# Tuning a minibinder against an MpsC family protein

The target is a Na-translocating system protein of the MpsC family, from Planococcaceae. The binder is a helical, 63-residue minibinder whose starting design has no dependable predicted position on the target. Structures and binding outcomes alike are computed, not measured.

Target sequence: MRDLKEQIKLDLLKSAELEIKEIHVDWNLENKTGLLILVLNGEAEEKAQEWPKDIDKKAFYQEVADASKKAQKEPDKTEVVWLNERTVLIRREGILIEIEKELIRNNFTEQLKLAKRPLEAKLIYNSSLEQLLNRKITEAFTDWDFKDDIGYMVLLIEAKK

Starting design: SNEEEIELQKEYAKKILTSEDSEISPEHTEIYLEGFEEVIKKMLSEGIDVNEVFPKPEAFLNQ

A model of the two together, with the target as the first chain:
């Protein structure tokens, strides 16, 4: 996986002049789906999608923080981005505890991901997030940038109605 | 033994997760400890001195 990610970064720099900082991948083998997230260097044009009007933005941010505290740790910063009406990205900074930082320093990052995936599932499904969305969450994908202490969550949701 | 070492590491992690200022739910703590145990087993299988990776304060070791 690591060598493949570096080759993809090189290919995209050469063919499309895209400078890639990080690549994140998650799979749902039961649904035969997957998520690929490319984090670019530099500033991008801001094209923020507006929140659905039936969702309380402040309450949603608060629930992300509260659910994170109950799962492990309150993030230092949370950003929620609607990619389209059925896809929401939740980016959290400052989510690692000291034990986890020691694992990362000792190169146990893949094992740490395996340990954290059930926590993320509990965070998503045992919280009020689905209720606050007024929509069923159909799939969830997670990955981390442990170097920068970032957790990514992408929720796929049913259309309203 | 490995079993004793695993339990020591789990107790240490549990103490950190359930510290006085923690708001982590007991259910999440158990989920984390199960995953953490697998990490410790992996470290032990590789011959790593887990206590050098996670130094424990004397207060913990003496309780």
């Amino acid at each position: 996986m690591r060598d493949l990610k570096e080759q993809i970064k090189l290919d995209l720099l050469k063919s499309a002049e895209l400078e890639i900082k990080e690549i994140h991948v998650d799979w749902n083998l039961e649904n035969k789906t997957g998520l690929l997230i490319l984090v670019l260097n530099g500033e991008a044009e801001e094209k923020a999608q507006e929140w659905p009007k039936d969702i309380d933005k402040k309450a949603f941010y608060q629930e992300v923080a509260d659910a994170s505290k109950k799962a492990q740790k309150e993030p230092d910063k949370t950003e929620v981005v609607w990619l389209n009406e059925r896809t929401v990205l939740i980016r959290r900074e400052g989510i690692l505890i000291e034990i986890e930082k020691e694992l990362i320093r000792n190169n146990f990052t893949e094992q740490l991901k395996l340990a954290k995936r059930p926590l993320e599932a509990k965070l998503i499904y045992n919280s009020s997030l689905e209720q606050l969305l007024n929509r069923k969450i159909t799939e969830a994908f997670t990955d981390w940038d442990f170097k920068d202490d970032i957790g990514y969550m992408v929720l796929l949701i049913e259309a309203k109605k | 033994s490995n079993e004793e070492e695993i339990e020591l590491q789990k107790e240490y992690a549990k103490k950190i997760l359930t510290s006085e200022d923690s708001e982590i739910s007991p259910e999440h703590t158990e989920i984390y400890l199960e995953g953490f145990e697998e990490v410790i087993k992996k470290m032990l299988s590789e011959g790593i001195d887990v206590n050098e990776v996670f130094p424990k304060p004397e207060a913990f070791l003496n309780q």

Each variant is built on the best design so far and compared with it. Residues belong to the binder unless marked as the target's.

## 1. E23D+E27A+V39D+F54M

Honestly, E23D+E27A+V39D+F54M looks like a step backward in predicted binding. It shortens a loop acid, removes one acid from helix 2, adds another, and replaces a loop aromatic with methionine. Neither design docks convincingly, so contacts cannot explain the loss. The start is kept.

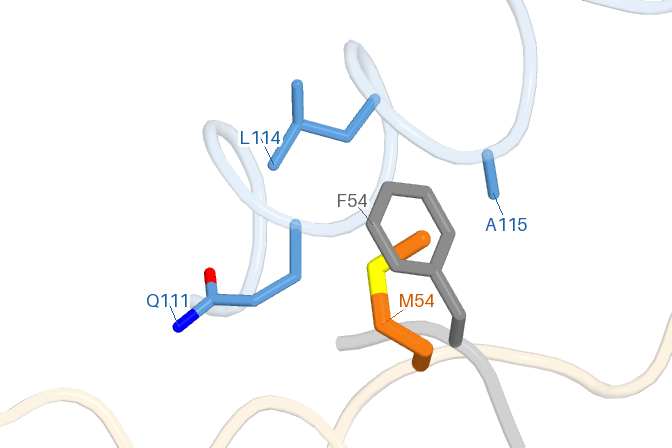
F54M near target Q111, L114 and A115, with the earlier binder laid onto the variant's pose (old side chain gray, new orange, target residues blue). Only one of the repeated predictions is pictured each time, with dashes for its possible hydrogen bonds; the discussion ignores those that don't recur across predictions.

## 2. E23Q+I24V+E27D+H28E

Adding E23Q+I24V+E27D+H28E should make binding weaker. The loop loses a charge and some bulk, while helix 2 becomes more acidic. The placement remains uncertain, leaving no contacts to interpret, and the changes are dropped.

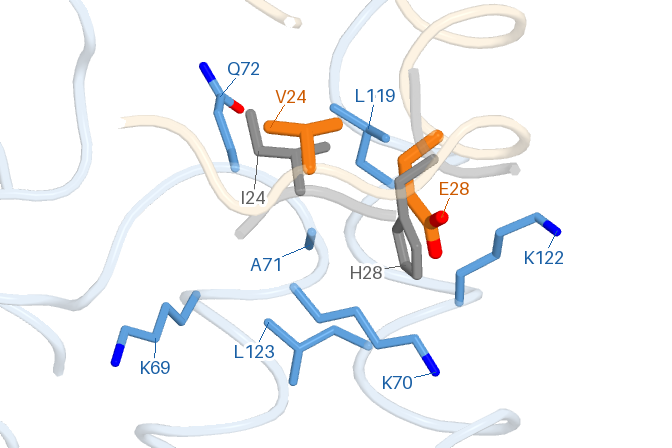
H28E and I24V near target K70, A71, Q72 and L123.

## 3. I24Y+H28I+K42V

The binder bearing I24Y+H28I+K42V is predicted to underperform the start. An aromatic enters the loop, and branched hydrophobic residues replace two polar ones on helix 2. No reliable binding mode emerges, so the start stays.

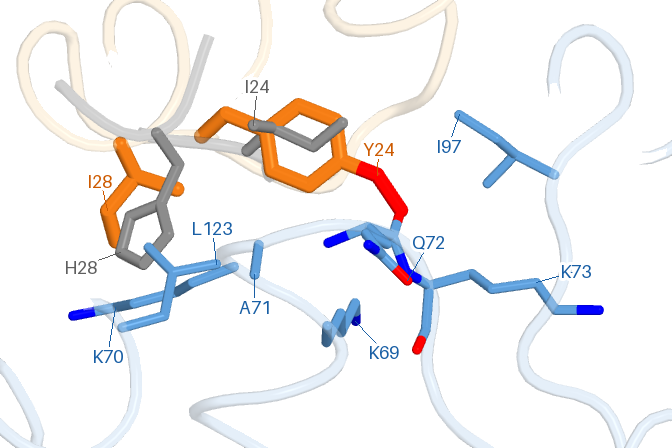
I24Y and H28I near target K70, A71, Q72 and I97.

## 4. H28F+K42M

Given H28F+K42M, predicted binding rises sharply. A binder with no settled position now has a defined interface along helix 2. F28 lies against target K70, A71, K122 and L123, and M42 meets target Q111.

A phenyl ring plausibly suits a patch formed by alanine, leucine and the hydrocarbon stems of lysines, while methionine offers lysine's reach without its charge. Variant 3 also made both positions hydrophobic, so shape may matter too. The changes share the credit, and both carry forward.

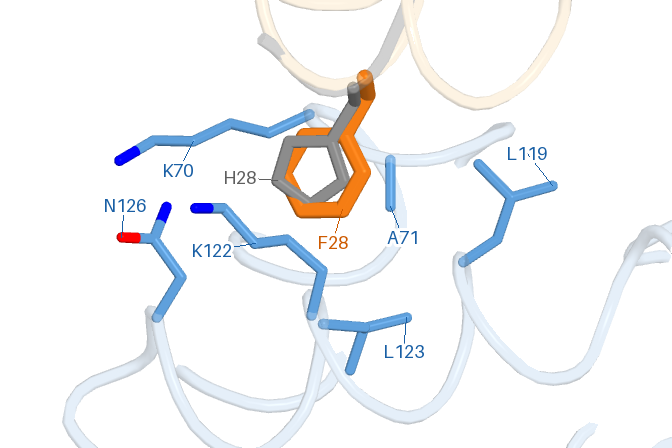
H28F beside target K70, A71, K122 and L123.

## 5. Q9L+I24M

As far as predicted binding goes, Q9L+I24M is detrimental. Position 9, on helix 1, makes no lasting target contact with either side chain. In the loop, M24 touches target A71 and Q72 just as isoleucine does. Elsewhere, M43 gains target L103 and Y32 loses target I97. That loss may matter, but the cause is unclear. Variant 4 stays.

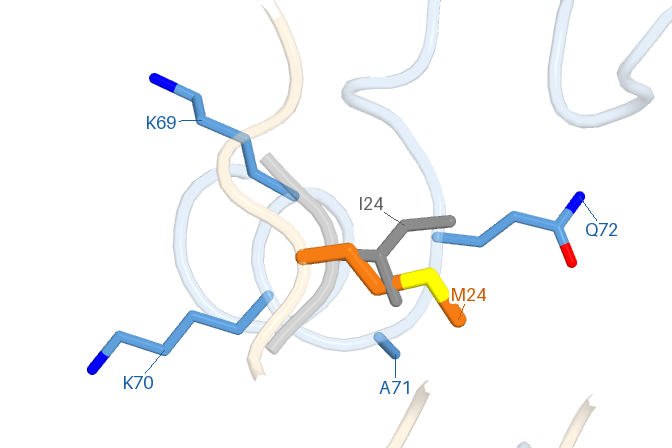
I24M beside target A71 and Q72.

## 6. I24M+A59E

The binder is altered by I24M+A59E, and its modelled grip loosens. M24 again keeps target A71 and Q72, while position 59, on helix 3, has no steady partner before or after. Y32 picks up target I99 and I31 loses target P118, a trade that does not clearly explain the decline. The pair is not kept.

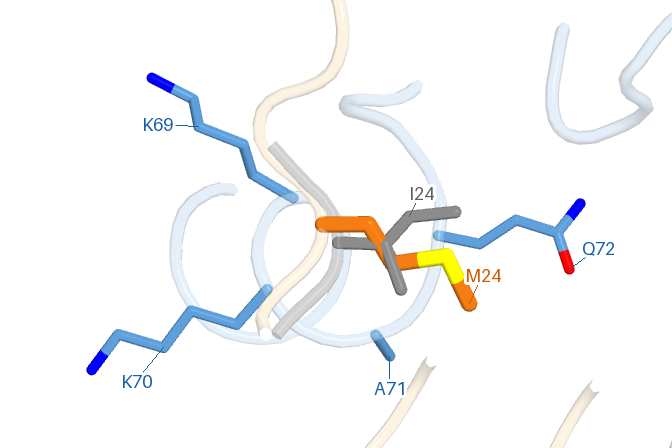
I24M with target K69, K70, A71 and Q72.

## 7. E23K+E27N+M42K

Honestly, E23K+E27N+M42K looks like a large step backward in predicted binding. Beforehand, E23 forms a salt bridge with target K69, E27 forms one with target K122, and M42 rests on target Q111. Afterward, the binder has no trustworthy placement.

Removing acids that face lysines, and making one of them a lysine, probably spoils the charge match. Undoing K42M may add to the damage. Variant 4 remains the best design so far.

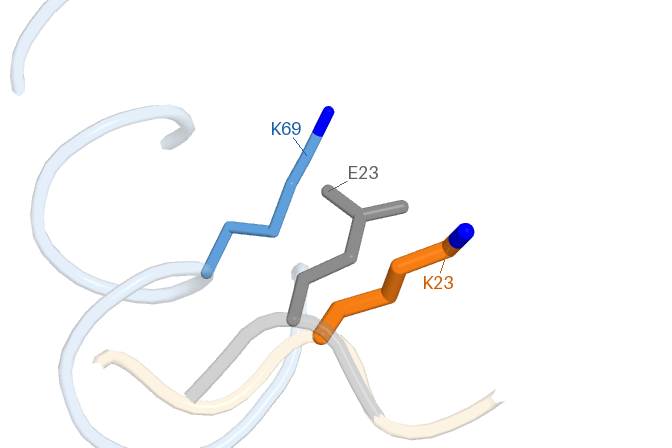
E23K near target K69, with the variant laid onto the earlier design's pose.

## 8. I16L+I24F+F28Y+Y32L

Adding I16L+I24F+F28Y+Y32L should make binding much weaker. All four original residues touch the target: I16, on helix 1, meets target I99, while I24 and F28 share target A71. Y32 covers target Q72, I97, E100 and L119 and hydrogen-bonds to that E100.

The variant no longer docks reliably. Leucine cannot supply tyrosine's hydrogen bond, and larger residues at 24 and 28 may crowd each other, though no single cause is isolated. The set is discarded.

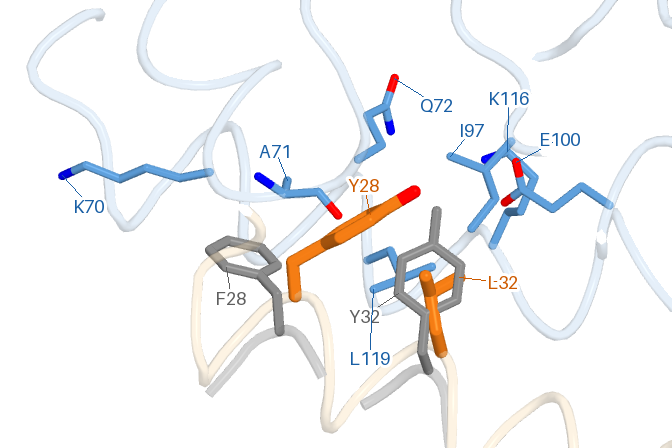
F28Y and Y32L near target A71, I97, E100 and L119, with the variant laid onto the earlier design's pose.

## 9. I24K+I31V+I48A

The binder bearing I24K+I31V+I48A is predicted to underperform the best design so far. K24 keeps target Q72 but loses target A71. V31, on helix 2, retains isoleucine's partners, target P118, L119 and K122. In the later loop, A48 only grazes target F108, which I48 rests against. Y32 also loses target I97, while M43 gains target L103. Thinner hydrophobic packing is a likely cause, and variant 4 stays.

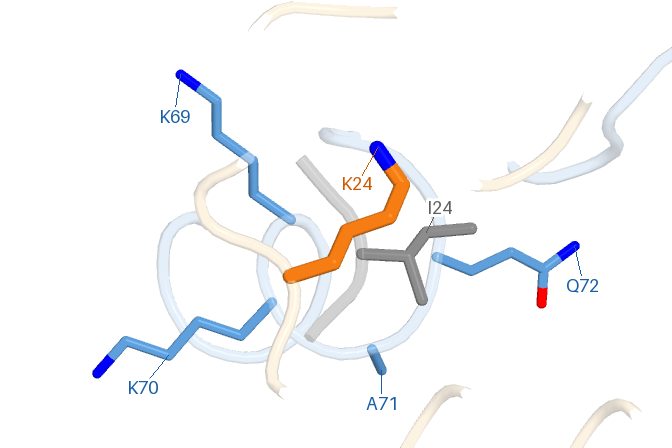
I24K near target A71 and Q72.

## 10. I24M+T29I+M43L+A59E

Given I24M+T29I+M43L+A59E, predicted binding rises. M24 keeps target A71 and Q72, and positions 29 and 59 make no persistent contact. On helix 2, L43 holds methionine's contact with target F108 and adds target Q111. As in variant 6, Y32 gains target I99 and I31 loses target P118.

Variant 6 carries I24M+A59E alone and loses, so the difference lies in T29I+M43L. Leucine may fit better against the target's ring, or I29 may steady the helix. All four changes carry forward.

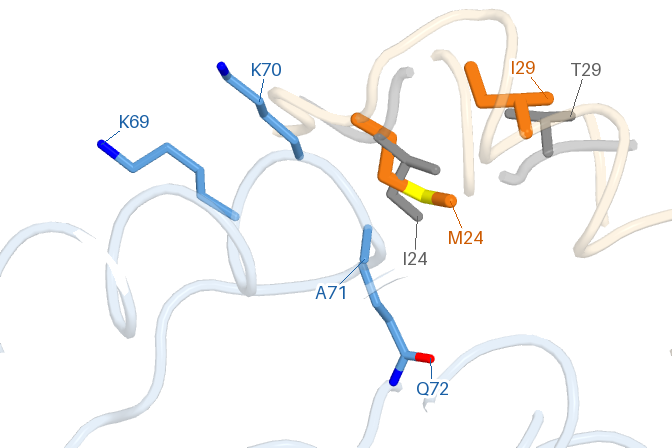
I24M and T29I, with target K69, K70, A71 and Q72.

## 11. Q9L+N51S+P57I

As far as predicted binding goes, Q9L+N51S+P57I is beneficial. The sites lie in helix 1, the later loop and helix 3, and none touches the target consistently before or after. Contacts therefore do not explain the gain. An effect on the binder's own fold is possible, though Q9L also appears in the losing variant 5. This becomes the best design so far.

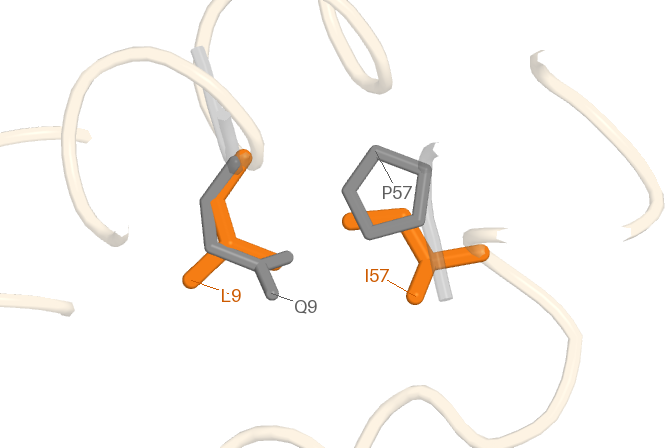
Q9L and P57I, with no target residue close enough to be drawn.

## 12. E23Y+F28V

The binder is altered by E23Y+F28V, and its modelled grip loosens greatly. Y23 still leans on target K69. F28 spans target K70, A71, L119, K122, L123 and N126, but V28 reaches only that A71. E27 also loses its hydrogen bond to target N126, and Y32 loses target I99. Valine seems too small to fill the ring's place, although the lost charge at 23 may contribute. Variant 11 stays.

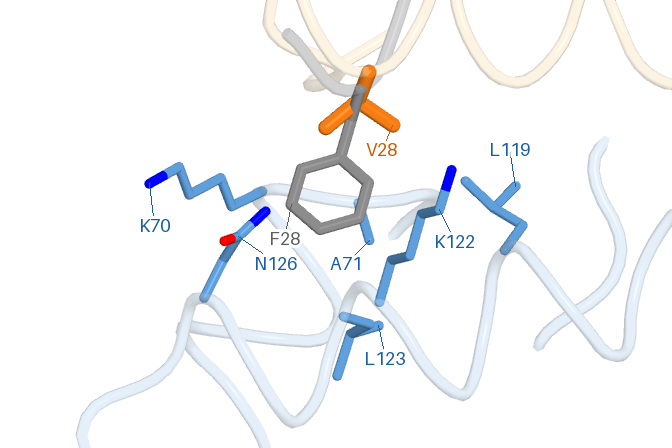
F28V among target K70, A71, L119, K122, L123 and N126.

## 13. Y12K+L17R+M24F+E46G

Honestly, Y12K+L17R+M24F+E46G looks like a major step backward in predicted binding. Beforehand, Y12 on helix 1 lies on target I99 and hydrogen-bonds to target E102, and M24 meets target A71 and Q72. L17 and E46 merely brush target I97 and Q111, respectively.

Afterward, the binding mode is uncertain. New charges near the target's isoleucines, a bulky ring at 24 and a helix-weakening glycine could each contribute. None is kept.

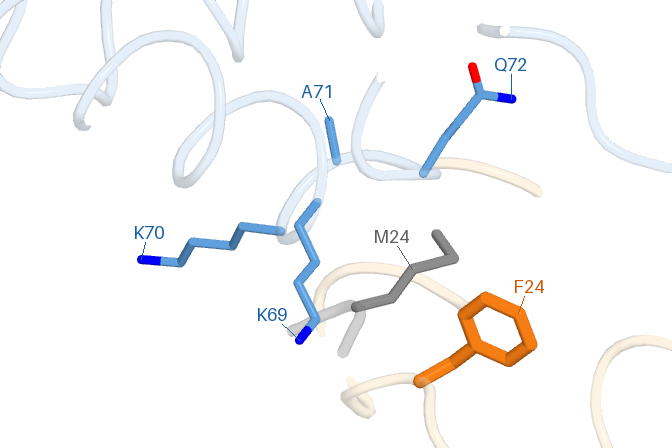
M24F near target A71 and Q72.

## 14. E27Q+Y32E

Adding E27Q+Y32E should make binding far weaker. E27 has a salt bridge to target K122 and a hydrogen bond to target N126. Y32 lies across target I97, I99, E100 and L119, hydrogen-bonding to the glutamate.

The variant has no dependable placement. Glutamine cannot form the salt bridge, and E32 would bring an acid into a hydrophobic patch beside target E100, probably repelling it. Both changes are dropped.

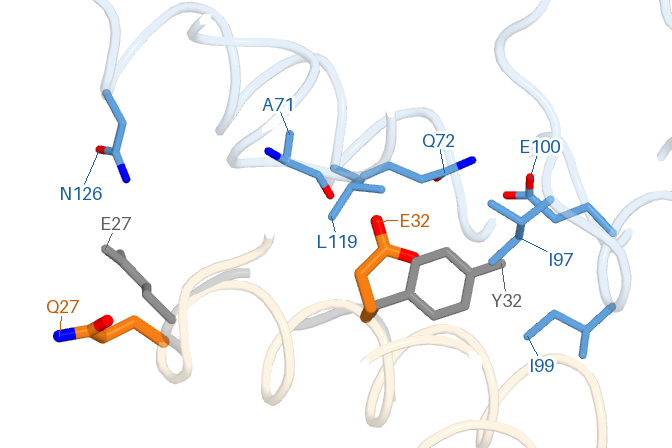
Y32E and E27Q near target I97, E100, L119 and N126, with the variant laid onto the earlier design's pose.

## 15. E23D+F28M+L43I+F54K

The binder bearing E23D+F28M+L43I+F54K is predicted to fall far below the best design so far. The original residues meet target K69 (E23), the patch around target A71 and L123 (F28), target F108 (L43), and target E102 and L103 (F54). The variant loses its defined position. Giving up two aromatic rings is a plausible reason, but the four effects cannot be separated. Variant 11 stays.

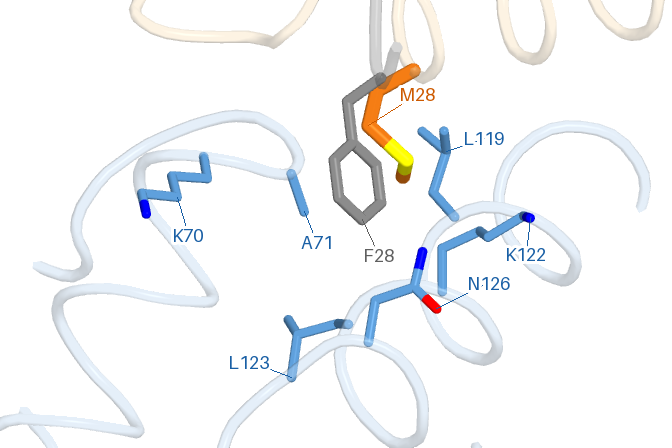
F28M near target K70, A71, K122 and L123.

## 16. F28Y+V53H

Given F28Y+V53H, predicted binding drops steeply. Y28 keeps target K70, A71, K122 and L123 and hydrogen-bonds to the backbone of that K122, but loses target L119 and N126. In the later loop, H53 retains valine's contacts with target N106 and F108 and adds a hydrogen bond to that N106. L43 gains target Q111.

New hydrogen bonds do not guarantee a better prediction. Burying polar groups may cost more than these bonds repay, though either change could be responsible. Neither is kept.

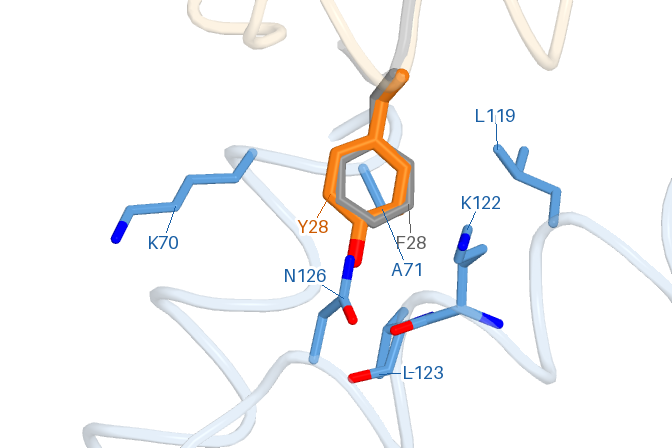
F28Y among target K70, A71, L119, K122, L123 and N126.

## The resulting design

Variant 11 is the overall best, with a confidently modelled interface and far better predicted binding than the start. It carries Q9L+I24M+H28F+T29I+K42M+M43L+N51S+P57I+A59E.

Final design: SNEEEIELLKEYAKKILTSEDSEMSPEFIEIYLEGFEEVIKMLLSEGIDVSEVFPKIEEFLNQ

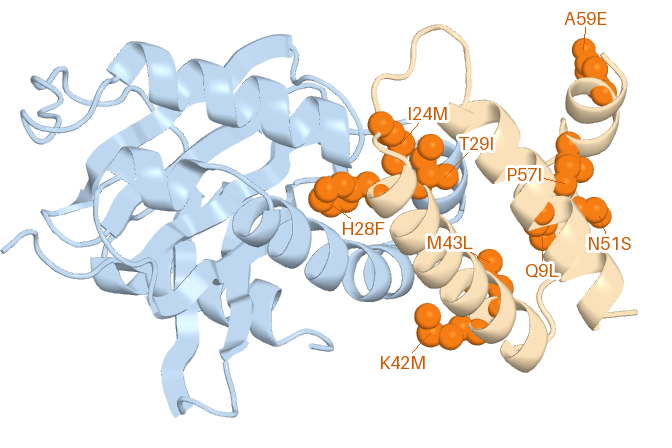
The whole final complex, with the target pale blue, the binder pale orange and side chains that differ from the start as orange spheres.

## What this target wants

The predictions favor a largely hydrophobic face centered on helix 2. Position 28 does best as phenylalanine, against target K70, A71, L119, K122 and L123. Position 32 favors tyrosine, which covers target I97, I99 and L119 while hydrogen-bonding to target E100. Y12, I16 and F36 also gather on target I99.

Farther along, the favored design uses nonpolar side chains: M42 on target Q111 and L114, V39 and F54 on target L103, and L43, I48 and V53 around target F108. At the other end, it has methionine at 24, a backbone hydrogen bond from S25 to target K70, and glutamates at 23 and 27 facing target K69 and K122.

The predictions disfavor replacing F28 or Y32, removing those acids, putting aromatics or lysine at 24, shrinking I48, and adding polar or charged groups at 42, 53 or 54. Every variant combines changes, so these preferences are inferences about individual positions.